# Reading an Antibody Interface, Swap by Swap

The starting design is an antibody Fv set against a helix and neighboring loops and strands of a bacterial enzyme from the catechol 2,3-dioxygenase-like lactoylglutathione lyase family. Every effect described rests on a predicted interface, so structures and outcomes alike are computed, not measured.

Target: MLDHVSITVDDLDAAVRFYDAVLGELGHERVSSTGSAAGYGPRNSPDDDTHCYLSIVLGSPAPDDRHWAFRAGARADVVRFHALAMVNGGSDDGGVDERPEYHPGYFSAFVRDPSGNRLEAVHHRLCSG

Starting design: VH: EVQLVESGGGLVQPGRSLRLSCTTSGFTLRSFVISWFRQAPGKGLEWVGFIDIKAAGGTAEYAAFVKGRFTISRDDSRSIAYLQMTSLKPEDTAVYYCSREVGIHGFLNYWGQGTLVTVSS VL: DILMTQTPLSLSVTPGQPASISCKSSQSLLDDDGYTLLYWYLQKPGQSPQLLIYEVSNRVSGVPERFSGSGSGTDFTLKIRRVEAEDVGVYYCMQHVKTPFTFGQGTKVEIK

Folding the sequences together gives this model.
């Protein structure tokens, strides 16, 4: 569905610290960095177009209630995504909870990055524990 | 801004009870573990216990030295956590801190200013 | 219980000189998921504790680069490359791998 997403931040060094931590927890590494942008996750190419990647771009952010959601491989990854955000310049914005109104076992966390952009990490499977 | 404020400390006789409050603001309490610590005058830090988030079962754990005497609870709708202390001993004399933690991962990045409990005849 | 032993318990440092604090645990602090749950806190005079380093070596946002943590298994070190006046206080290591969560005895750092 999506080829890529661009998120605007007002302090690239703060953003790189934040996104390295929270996306690294979810298995996504920083693959590019310039004076004005950082890229996360594998890029598409003529030989491989199966990826969705994220660009962090220096600019004038206008954060609101719109958000981007990232898949987590386990409930523990959701909890750790939230924890790492809290110690790497982010803030809580709805927190870690089950949200059964979406479906049984919907487990997610909401945070804001250092520039105020809203993010979610979500795990969909029912908890076996 | 994130704040935790402990209250309810004071001078109390041995064997009596006291309830401490941890009033929180600037974050959604229900998403965080609340941990209690204490520090006797001139001494180091000791973990007292924690209460987990409701989504993880809302259970509490305690240090052995408070066995059966202390109870931690939370009221997420009012943004307050509590430490109920009973059968107080002179050894319980300390500054008591509450701290915010994400899950049970040791990220205790915000602490209250503490409240002094003195247990003395 | 996991015993945490800090050395030294007191350290007097000339400003601009390095400081090093050792923390040893009675058991490995490696959890089942491969994280080493060792934390460093600073309690400045008259203040509450503040988290400096999480999981051995990761600085919390806003902690100066002169602070670094290292170690593995049961042996850990906090280093301050160039001690400044604002660094005075008591440093604690803490394990969060199993309850009861335990602290070292503390290392008081002073400027001489």
């Amino acid at each position: 569905m999506l080829d890529h997403v661009s998120i605007t931040v007002d302090d690239l060094d703060a953003a790189v610290r934040f996104y390295d931590a929270v996306l690294g927890e979810l298995g996504h590494e920083r693959v590019s960095s310039t004076g004005s942008a950082a890229g996360y996750g594998p890029r598409n190419s003529p030989d491989d177009d199966t990826h969705c990647y994220l660009s962090i771009v220096l600019g004038s952010p206008a954060p609101d209630d719109r958000h981007w959601a990232f898949r987590a491989g386990a409930r523990a990854d959701v909890v750790r995504f939230h924890a790492l955000a809290m110690v790497n310049g982010g803030s809580d914005d709805g927190g870690v909870d089950e949200r059964p109104e979406y479906h049984p076992g919907y487990f997610s966390a909401f945070v804001r990055d250092p520039s105020g952009n809203r993010l979610e990490a979500v795990h969909h499977r029912l908890c076996s524990g | 801004e994130v704040q935790l404020v402990e209250s309810g400390g004071g001078l109390v006789q041995p064997g009596r009870s006291l309830r401490l409050s941890c009033t929180t603001s600037g974050f959604t309490l229900r998403s965080f573990v609340i941990s209690w610590f204490r520090q006797a005058p001139g001494k180091g830090l000791e973990w007292v216990g924690f209460i987990d988030i409701k989504a993880a079962g809302g259970t509490a754990e305690y240090a052995a030295f408070v066995k059966g005497r202390f109870t931690i609870s939370r009221d997420d709708s009012r943004s307050i956590a509590y430490l109920q202390m009973t059968s107080l001993k002179p050894e319980d004399t300390a500054v008591y801190y509450c701290s915010r933690e994400v899950g049970i991962h040791g990220f205790l990045n915000y602490w209250g200013q503490g409240t002094l409990v003195t247990v003395s005849s | 219980d996991i015993l945490m032993t800090q050395t030294p318990l007191s350290l007097s440092v000339t400003p601009g000189q390095p400081a090093s604090i050792s923390c040893k645990s009675s058991q490995s602090l490696l959890d089942d998921d491969g994280y080493t749950l060792l934390y460093w806190y600073l309690q400045k005079p008259g203040q509450s504790p503040q988290l400096l380093i999480y999981e051995v070596s990761n600085r919390v946002s806003g902690v100066p680069e002169r602070f670094s943590g290292s170690g593995s298994g049961t042996d850990f070190t906090l280093k301050i490359r160039r001690v400044e006046a604002e660094d005075v206080g008591v440093y604690y290591c803490m394990q969060h791998v199993k309850t009861p969560f335990t602290f070292g005895q503390g290392t008081k750092v002073e400027i001489k």

Numbering is sequential along each chain. Heavy-chain Phe32, Val102 and Phe107 cover the target helix from His82 to Val87, while heavy-chain Arg30 forms a salt bridge with target Asp97. The light chain engages target Arg17, Glu25, Arg80, Leu84, Val87 and Asn88. Each candidate is compared with the baseline, the best design so far.

## 1. Heavy-chain 101 and 109, light-chain 35

Q: Heavy-chain E101S and N109H with light-chain Y35I: keep or toss?

A: Toss; predicted binding worsens, and no reliable pose emerges. In the baseline, Glu101 has no steady contact, Asn109 hydrogen-bonds to the target's Met86 backbone, and Tyr35 hydrogen-bonds to target Glu25 and Arg80. Isoleucine cannot make those tyrosine bonds, but no swap is tested alone here.

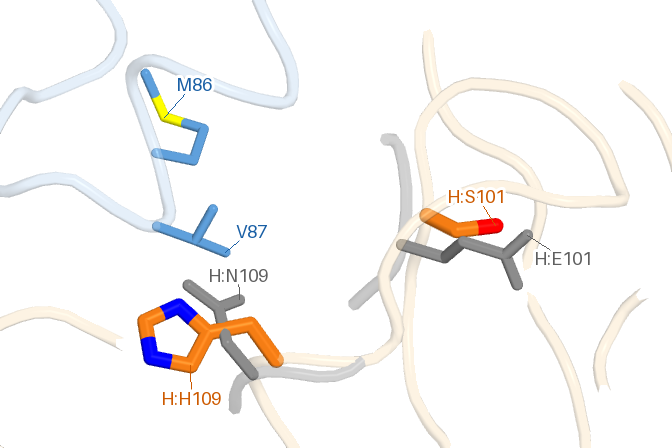
Heavy-chain N109H and E101S are shown with target Met86 and Val87, with old side chains gray, new ones orange and target residues blue. Each close-up shows one of several predicted models, with close polar atoms joined by dashes; the discussion ignores those that don't recur across predictions.

## 2. Heavy-chain 32

Q: Does heavy-chain F32W make the association less stable?

A: Yes, it is predicted to be less stable. Phe32, in CDR-H1, rests against target His82, Met86 and Asp92. Tryptophan yields no dependable pose, perhaps because its larger ring fits poorly.

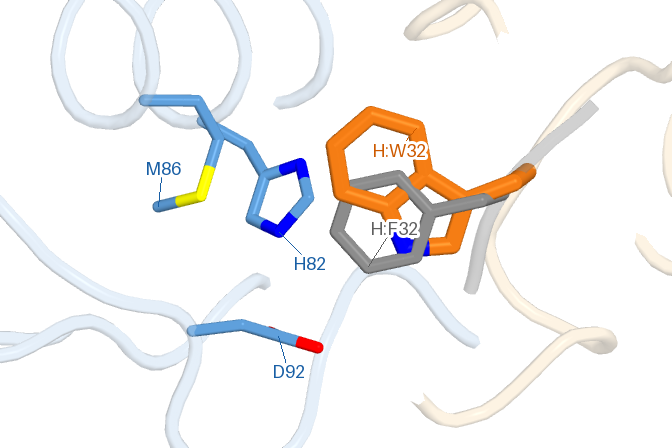
Heavy-chain F32W is shown with target His82, Met86 and Asp92.

## 3. Heavy-chain 32

Q: Is heavy-chain F32H bad news for binding?

A: Yes, modelled binding suffers, and the pose is again uncertain. Histidine is smaller and more polar than phenylalanine, so aromaticity alone seems insufficient beside target Met86.

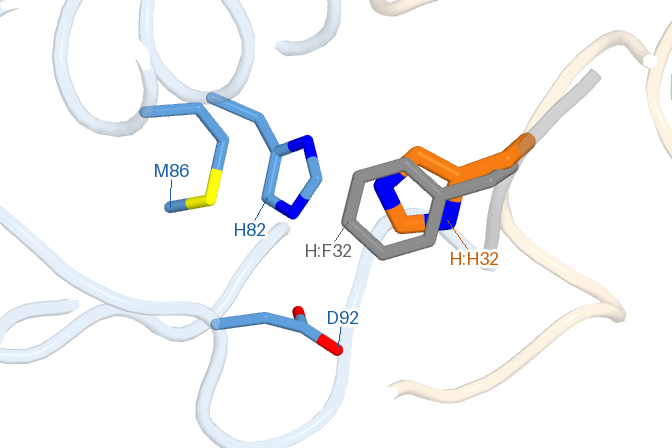
Heavy-chain F32H is shown with target His82, Met86 and Asp92.

## 4. Heavy-chain 107 and 109, light-chain 54

Q: If I introduce heavy-chain F107H and N109Y with light-chain Y54W, does binding go down?

A: Yes, predicted binding drops, with no trustworthy placement. Heavy-chain Phe107 and light-chain framework Tyr54 ordinarily share target Leu84 and Val87, which Asn109 also touches. Disturbing that nonpolar patch may be costly, though the blame cannot be divided.

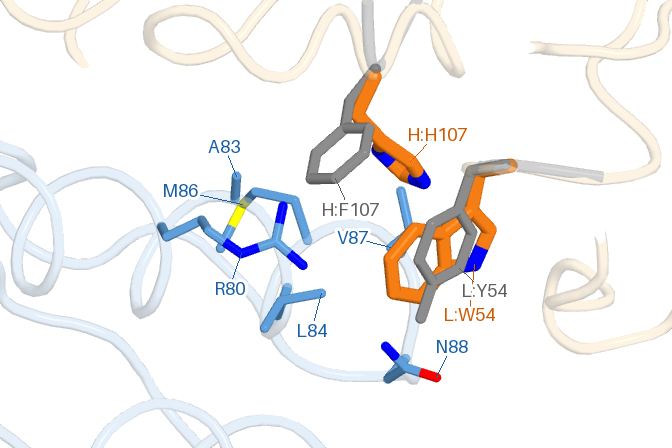
Light-chain Y54W and heavy-chain F107H are overlaid on the earlier pose, with target Ala83, Leu84, Val87 and Asn88.

## 5. Heavy-chain 55

Q: True or false: heavy-chain A55L would cost some binding.

A: False; it gains predicted binding and becomes the baseline. Ala55, in CDR-H2, has no steady contact, whereas leucine reaches the target's Asp97, Glu98 and Phe107. The added packing plausibly outweighs the loss of light-chain Tyr35's hydrogen bond to target Glu25.

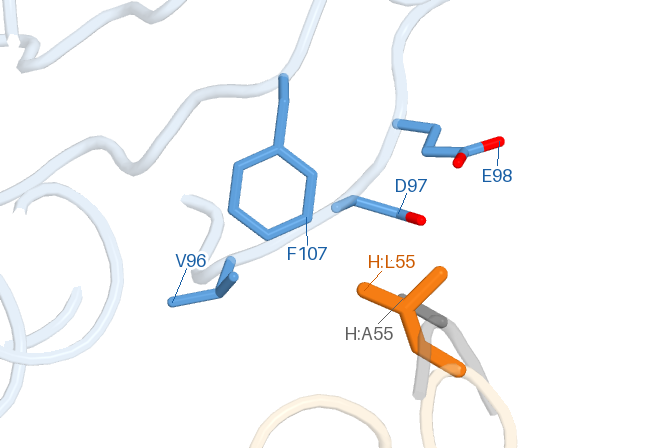
Heavy-chain A55L is shown with target Asp97, Glu98 and Phe107.

## 6. Heavy-chain 102

Q: Heavy-chain V102F: keep or toss?

A: Toss; computed binding worsens sharply. Val102, in CDR-H3, nestles against target Ala83 and Met86. Phenylalanine leaves the pose unresolved, suggesting too little room for a ring.

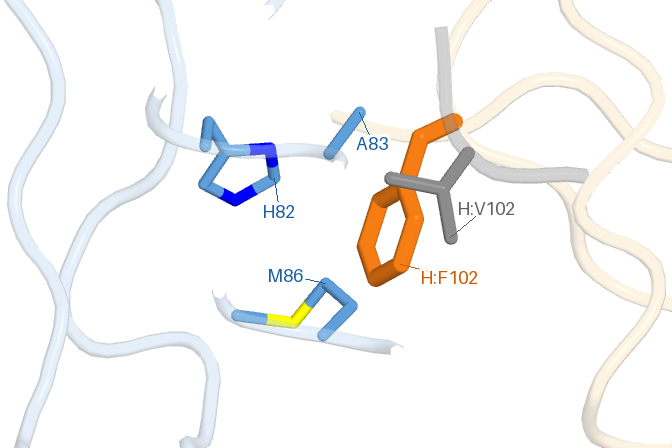
Heavy-chain V102F is overlaid on the earlier pose, with target His82, Ala83 and Met86.

## 7. Heavy-chain 102

Q: Does heavy-chain V102A make the association less stable?

A: No, predicted stability is about the same, and the baseline stays. Alanine keeps valine's contact with target Ala83 but gives up Met86. This position apparently tolerates shrinking far better than added bulk.

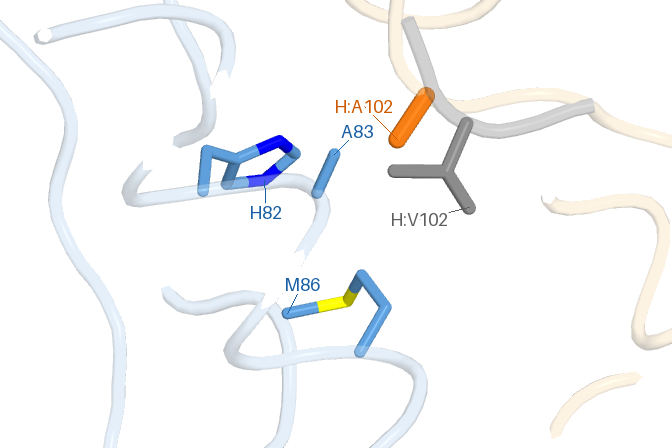
Heavy-chain V102A is shown with target His82, Ala83 and Met86.

## 8. Heavy-chain 109

Q: Is heavy-chain N109D bad news for binding?

A: No, good news: predicted binding rises, and the swap carries forward. Asparagine hydrogen-bonds to the target's Met86 backbone and leans on Val87, while the negatively charged aspartate only grazes both. The contacts do not explain the gain.

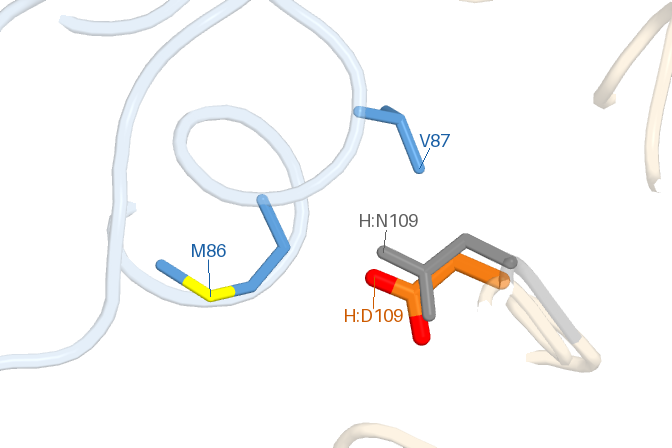
Heavy-chain N109D is shown with target Met86 and Val87.

## 9. Heavy-chain 100

Q: If I introduce heavy-chain R100Y, does binding go down?

A: Yes, modelled binding drops. Arg100 hardly reaches target Met86, whereas tyrosine packs against it. Heavy-chain Phe32 also gains contact with Met86, and Asp109 with target Val87. The decline is unexplained, so more contact is no guarantee.

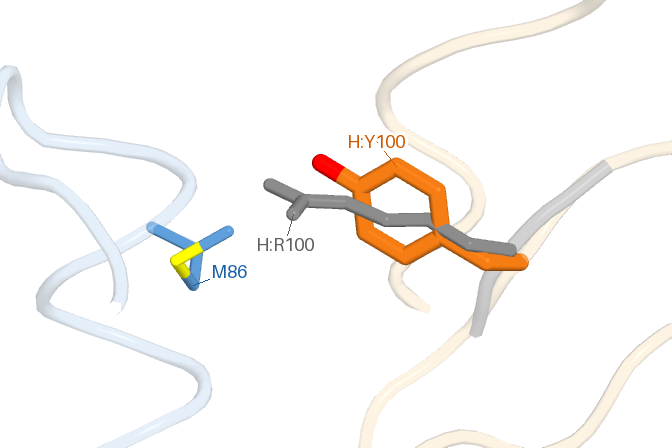
Heavy-chain R100Y is shown with target Met86.

## 10. Heavy-chain 27

Q: True or false: heavy-chain F27N would cost some binding.

A: True, predicted binding is lost in part. Both side chains merely brush target Asp92. Elsewhere, heavy-chain Thr28 loses its backbone hydrogen bond to Asp92 and Val102 slips off target Met86, so the effect may be indirect.

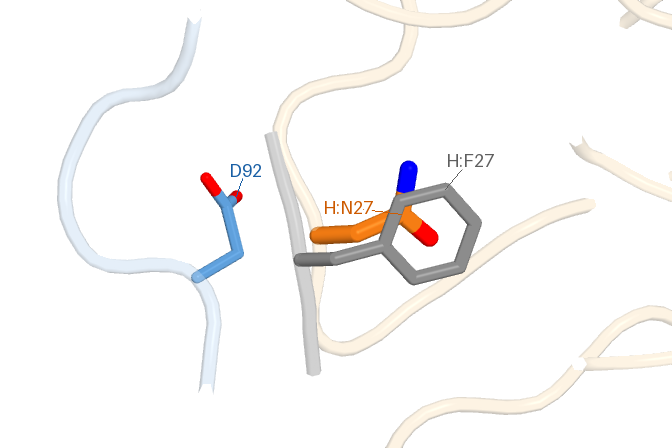
Heavy-chain F27N is shown with target Asp92.

## 11. Heavy-chain 55, light-chain 59 and 61

Q: Heavy-chain L55F with light-chain R59K and S61L: keep or toss?

A: Toss; predicted binding is far worse. Phe55 keeps target Glu98 and Phe107 but loses Asp97, and Lys59 retains the backbone bond to target Arg17. Leu61 still touches Arg17 but loses serine's contact with target Asn88 and its backbone-to-backbone bond with Val87. Light-chain Val60 releases both Arg17 and Val87. Loosening CDR-L2 may matter, but no swap is isolated.

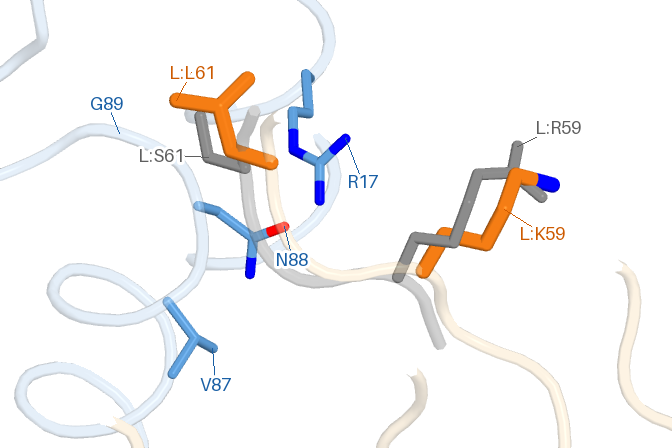
Light-chain S61L and R59K are shown with target Arg17, Val87 and Asn88.

## 12. Heavy-chain 101, 102 and 104

Q: Do heavy-chain E101Q, V102A and I104L make the association less stable?

A: No, it is predicted to become more stable, and all three join the baseline. Position 101 loses its charge and still has no steady contact. Ala102 keeps only target Ala83, Leu104 newly skims target Val79, and heavy-chain Phe32 gains packing on target Met86. Meanwhile, heavy-chain Leu55 leaves target Asp97, and light-chain Val60 and Ser61 lose contacts with target Arg17. V102A alone is roughly neutral on an earlier baseline, so the source of the gain is unclear.

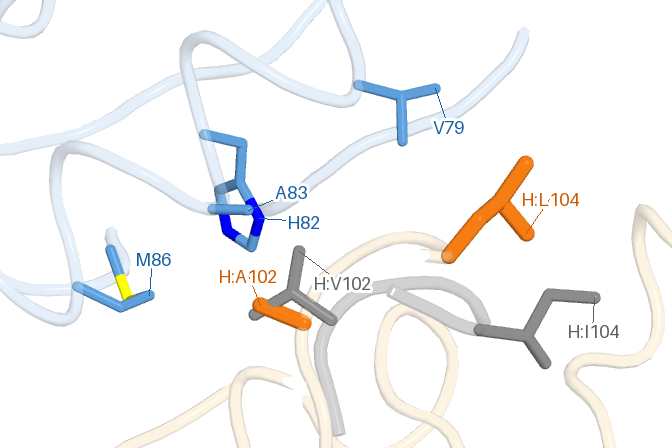
Heavy-chain V102A and I104L are shown with target Val79, Ala83 and Met86.

## 13. Heavy-chain 32

Q: Is heavy-chain F32N bad news for binding?

A: Yes, computed binding suffers badly, and no credible pose remains. Small, polar asparagine is a poor stand-in for a ring against target His82, Met86 and Asp92. With tryptophan and histidine also falling short, both phenylalanine's size and its nonpolar character seem to count.

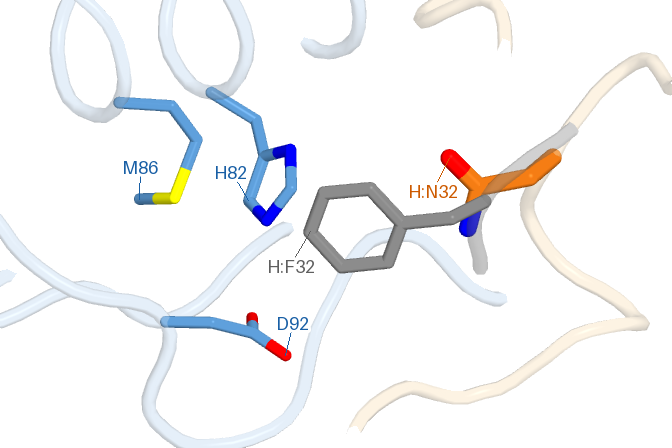
Heavy-chain F32N is shown with target His82, Met86 and Asp92.

## 14. Heavy-chain 107

Q: If I introduce heavy-chain F107S, does binding go down?

A: Yes, predicted binding drops. The phenylalanine covers target Ala83, Leu84 and Val87, while serine scarcely reaches Val87. Heavy-chain His105 also loses its hydrogen bond to target Arg80, although Leu55 regains target Asp97. Uncovering the nonpolar patch is the likely cost.

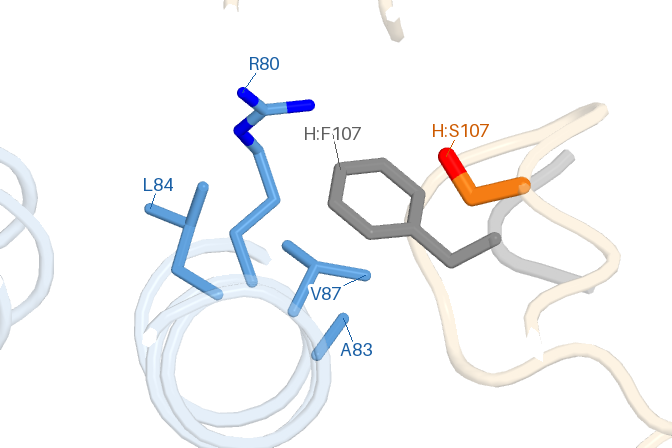
Heavy-chain F107S is shown with target Arg80, Ala83, Leu84 and Val87.

## 15. Heavy-chain 27

Q: True or false: heavy-chain F27S would cost some binding.

A: False; predicted binding is about the same, and the baseline stands. Phe27 by now packs against target Asp92, and serine hydrogen-bonds to it instead. Heavy-chain Thr28 loses its bonds to Asp92, but Arg30 gains one to the target's Gly94 backbone and Leu55 adds target Val96 and Asp97. These trades may cancel, a compensation not seen with asparagine.

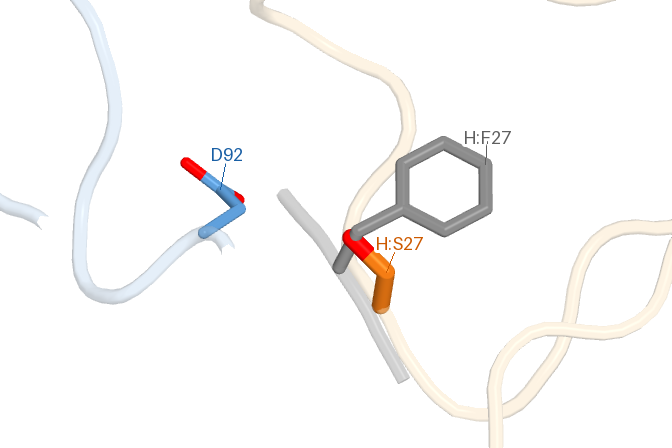
Heavy-chain F27S is shown with target Asp92.

## 16. Heavy-chain 55, 104 and 109

Q: Heavy-chain L55A, L104I and D109G: keep or toss?

A: Toss; modelled binding worsens greatly, and the pose becomes unreliable. Alanine is too short for leucine's packing on target Glu98 and Phe107, while Leu104 and Asp109 have only glancing contacts to lose. That fits the earlier gain from A55L, but the other swaps may contribute.

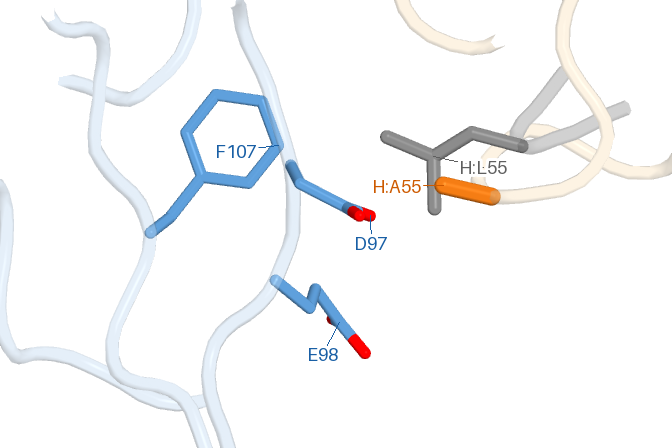
Heavy-chain L55A is shown with target Asp97, Glu98 and Phe107.

## What this target wants

The best design is candidate 12, carrying heavy-chain A55L, E101Q, V102A, I104L and N109D. Its interface is confidently modelled, and its predicted binding is far better than at the start.

Final design: VH: EVQLVESGGGLVQPGRSLRLSCTTSGFTLRSFVISWFRQAPGKGLEWVGFIDIKLAGGTAEYAAFVKGRFTISRDDSRSIAYLQMTSLKPEDTAVYYCSRQAGLHGFLDYWGQGTLVTVSS VL: DILMTQTPLSLSVTPGQPASISCKSSQSLLDDDGYTLLYWYLQKPGQSPQLLIYEVSNRVSGVPERFSGSGSGTDFTLKIRRVEAEDVGVYYCMQHVKTPFTFGQGTKVEIK

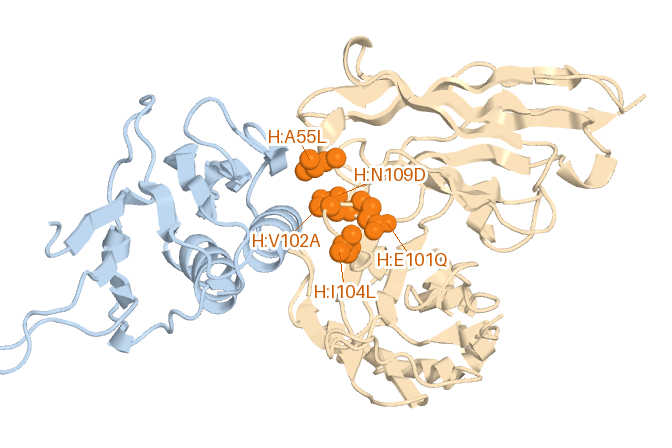
The whole final complex shows the target in pale blue, the binder in pale orange and side chains that differ from the start as orange spheres.

The predictions favor nonpolar cover for the target helix: heavy-chain Phe32 on His82 and Met86, heavy-chain Phe107 on Ala83, Leu84 and Val87, and a small side chain at heavy-chain 102. They also favor leucine at heavy-chain 55, reaching target Glu98 and Phe107, and, for unclear reasons, aspartate over asparagine at heavy-chain 109.

Polar contacts surround this core, though their individual worth is untested. Heavy-chain Arg30 pairs with target Asp97, while light-chain Glu55 and Tyr35 and heavy-chain His105 hold target Arg80. Light-chain Tyr54 and Ser61 meet target Val87 and Asn88.

The predictions argue against bulk at heavy-chain 102, tyrosine at 100, asparagine at 27, and trading the phenylalanine at 32 or 107 for something small and polar. At heavy-chain 32, even the other rings tried fall short.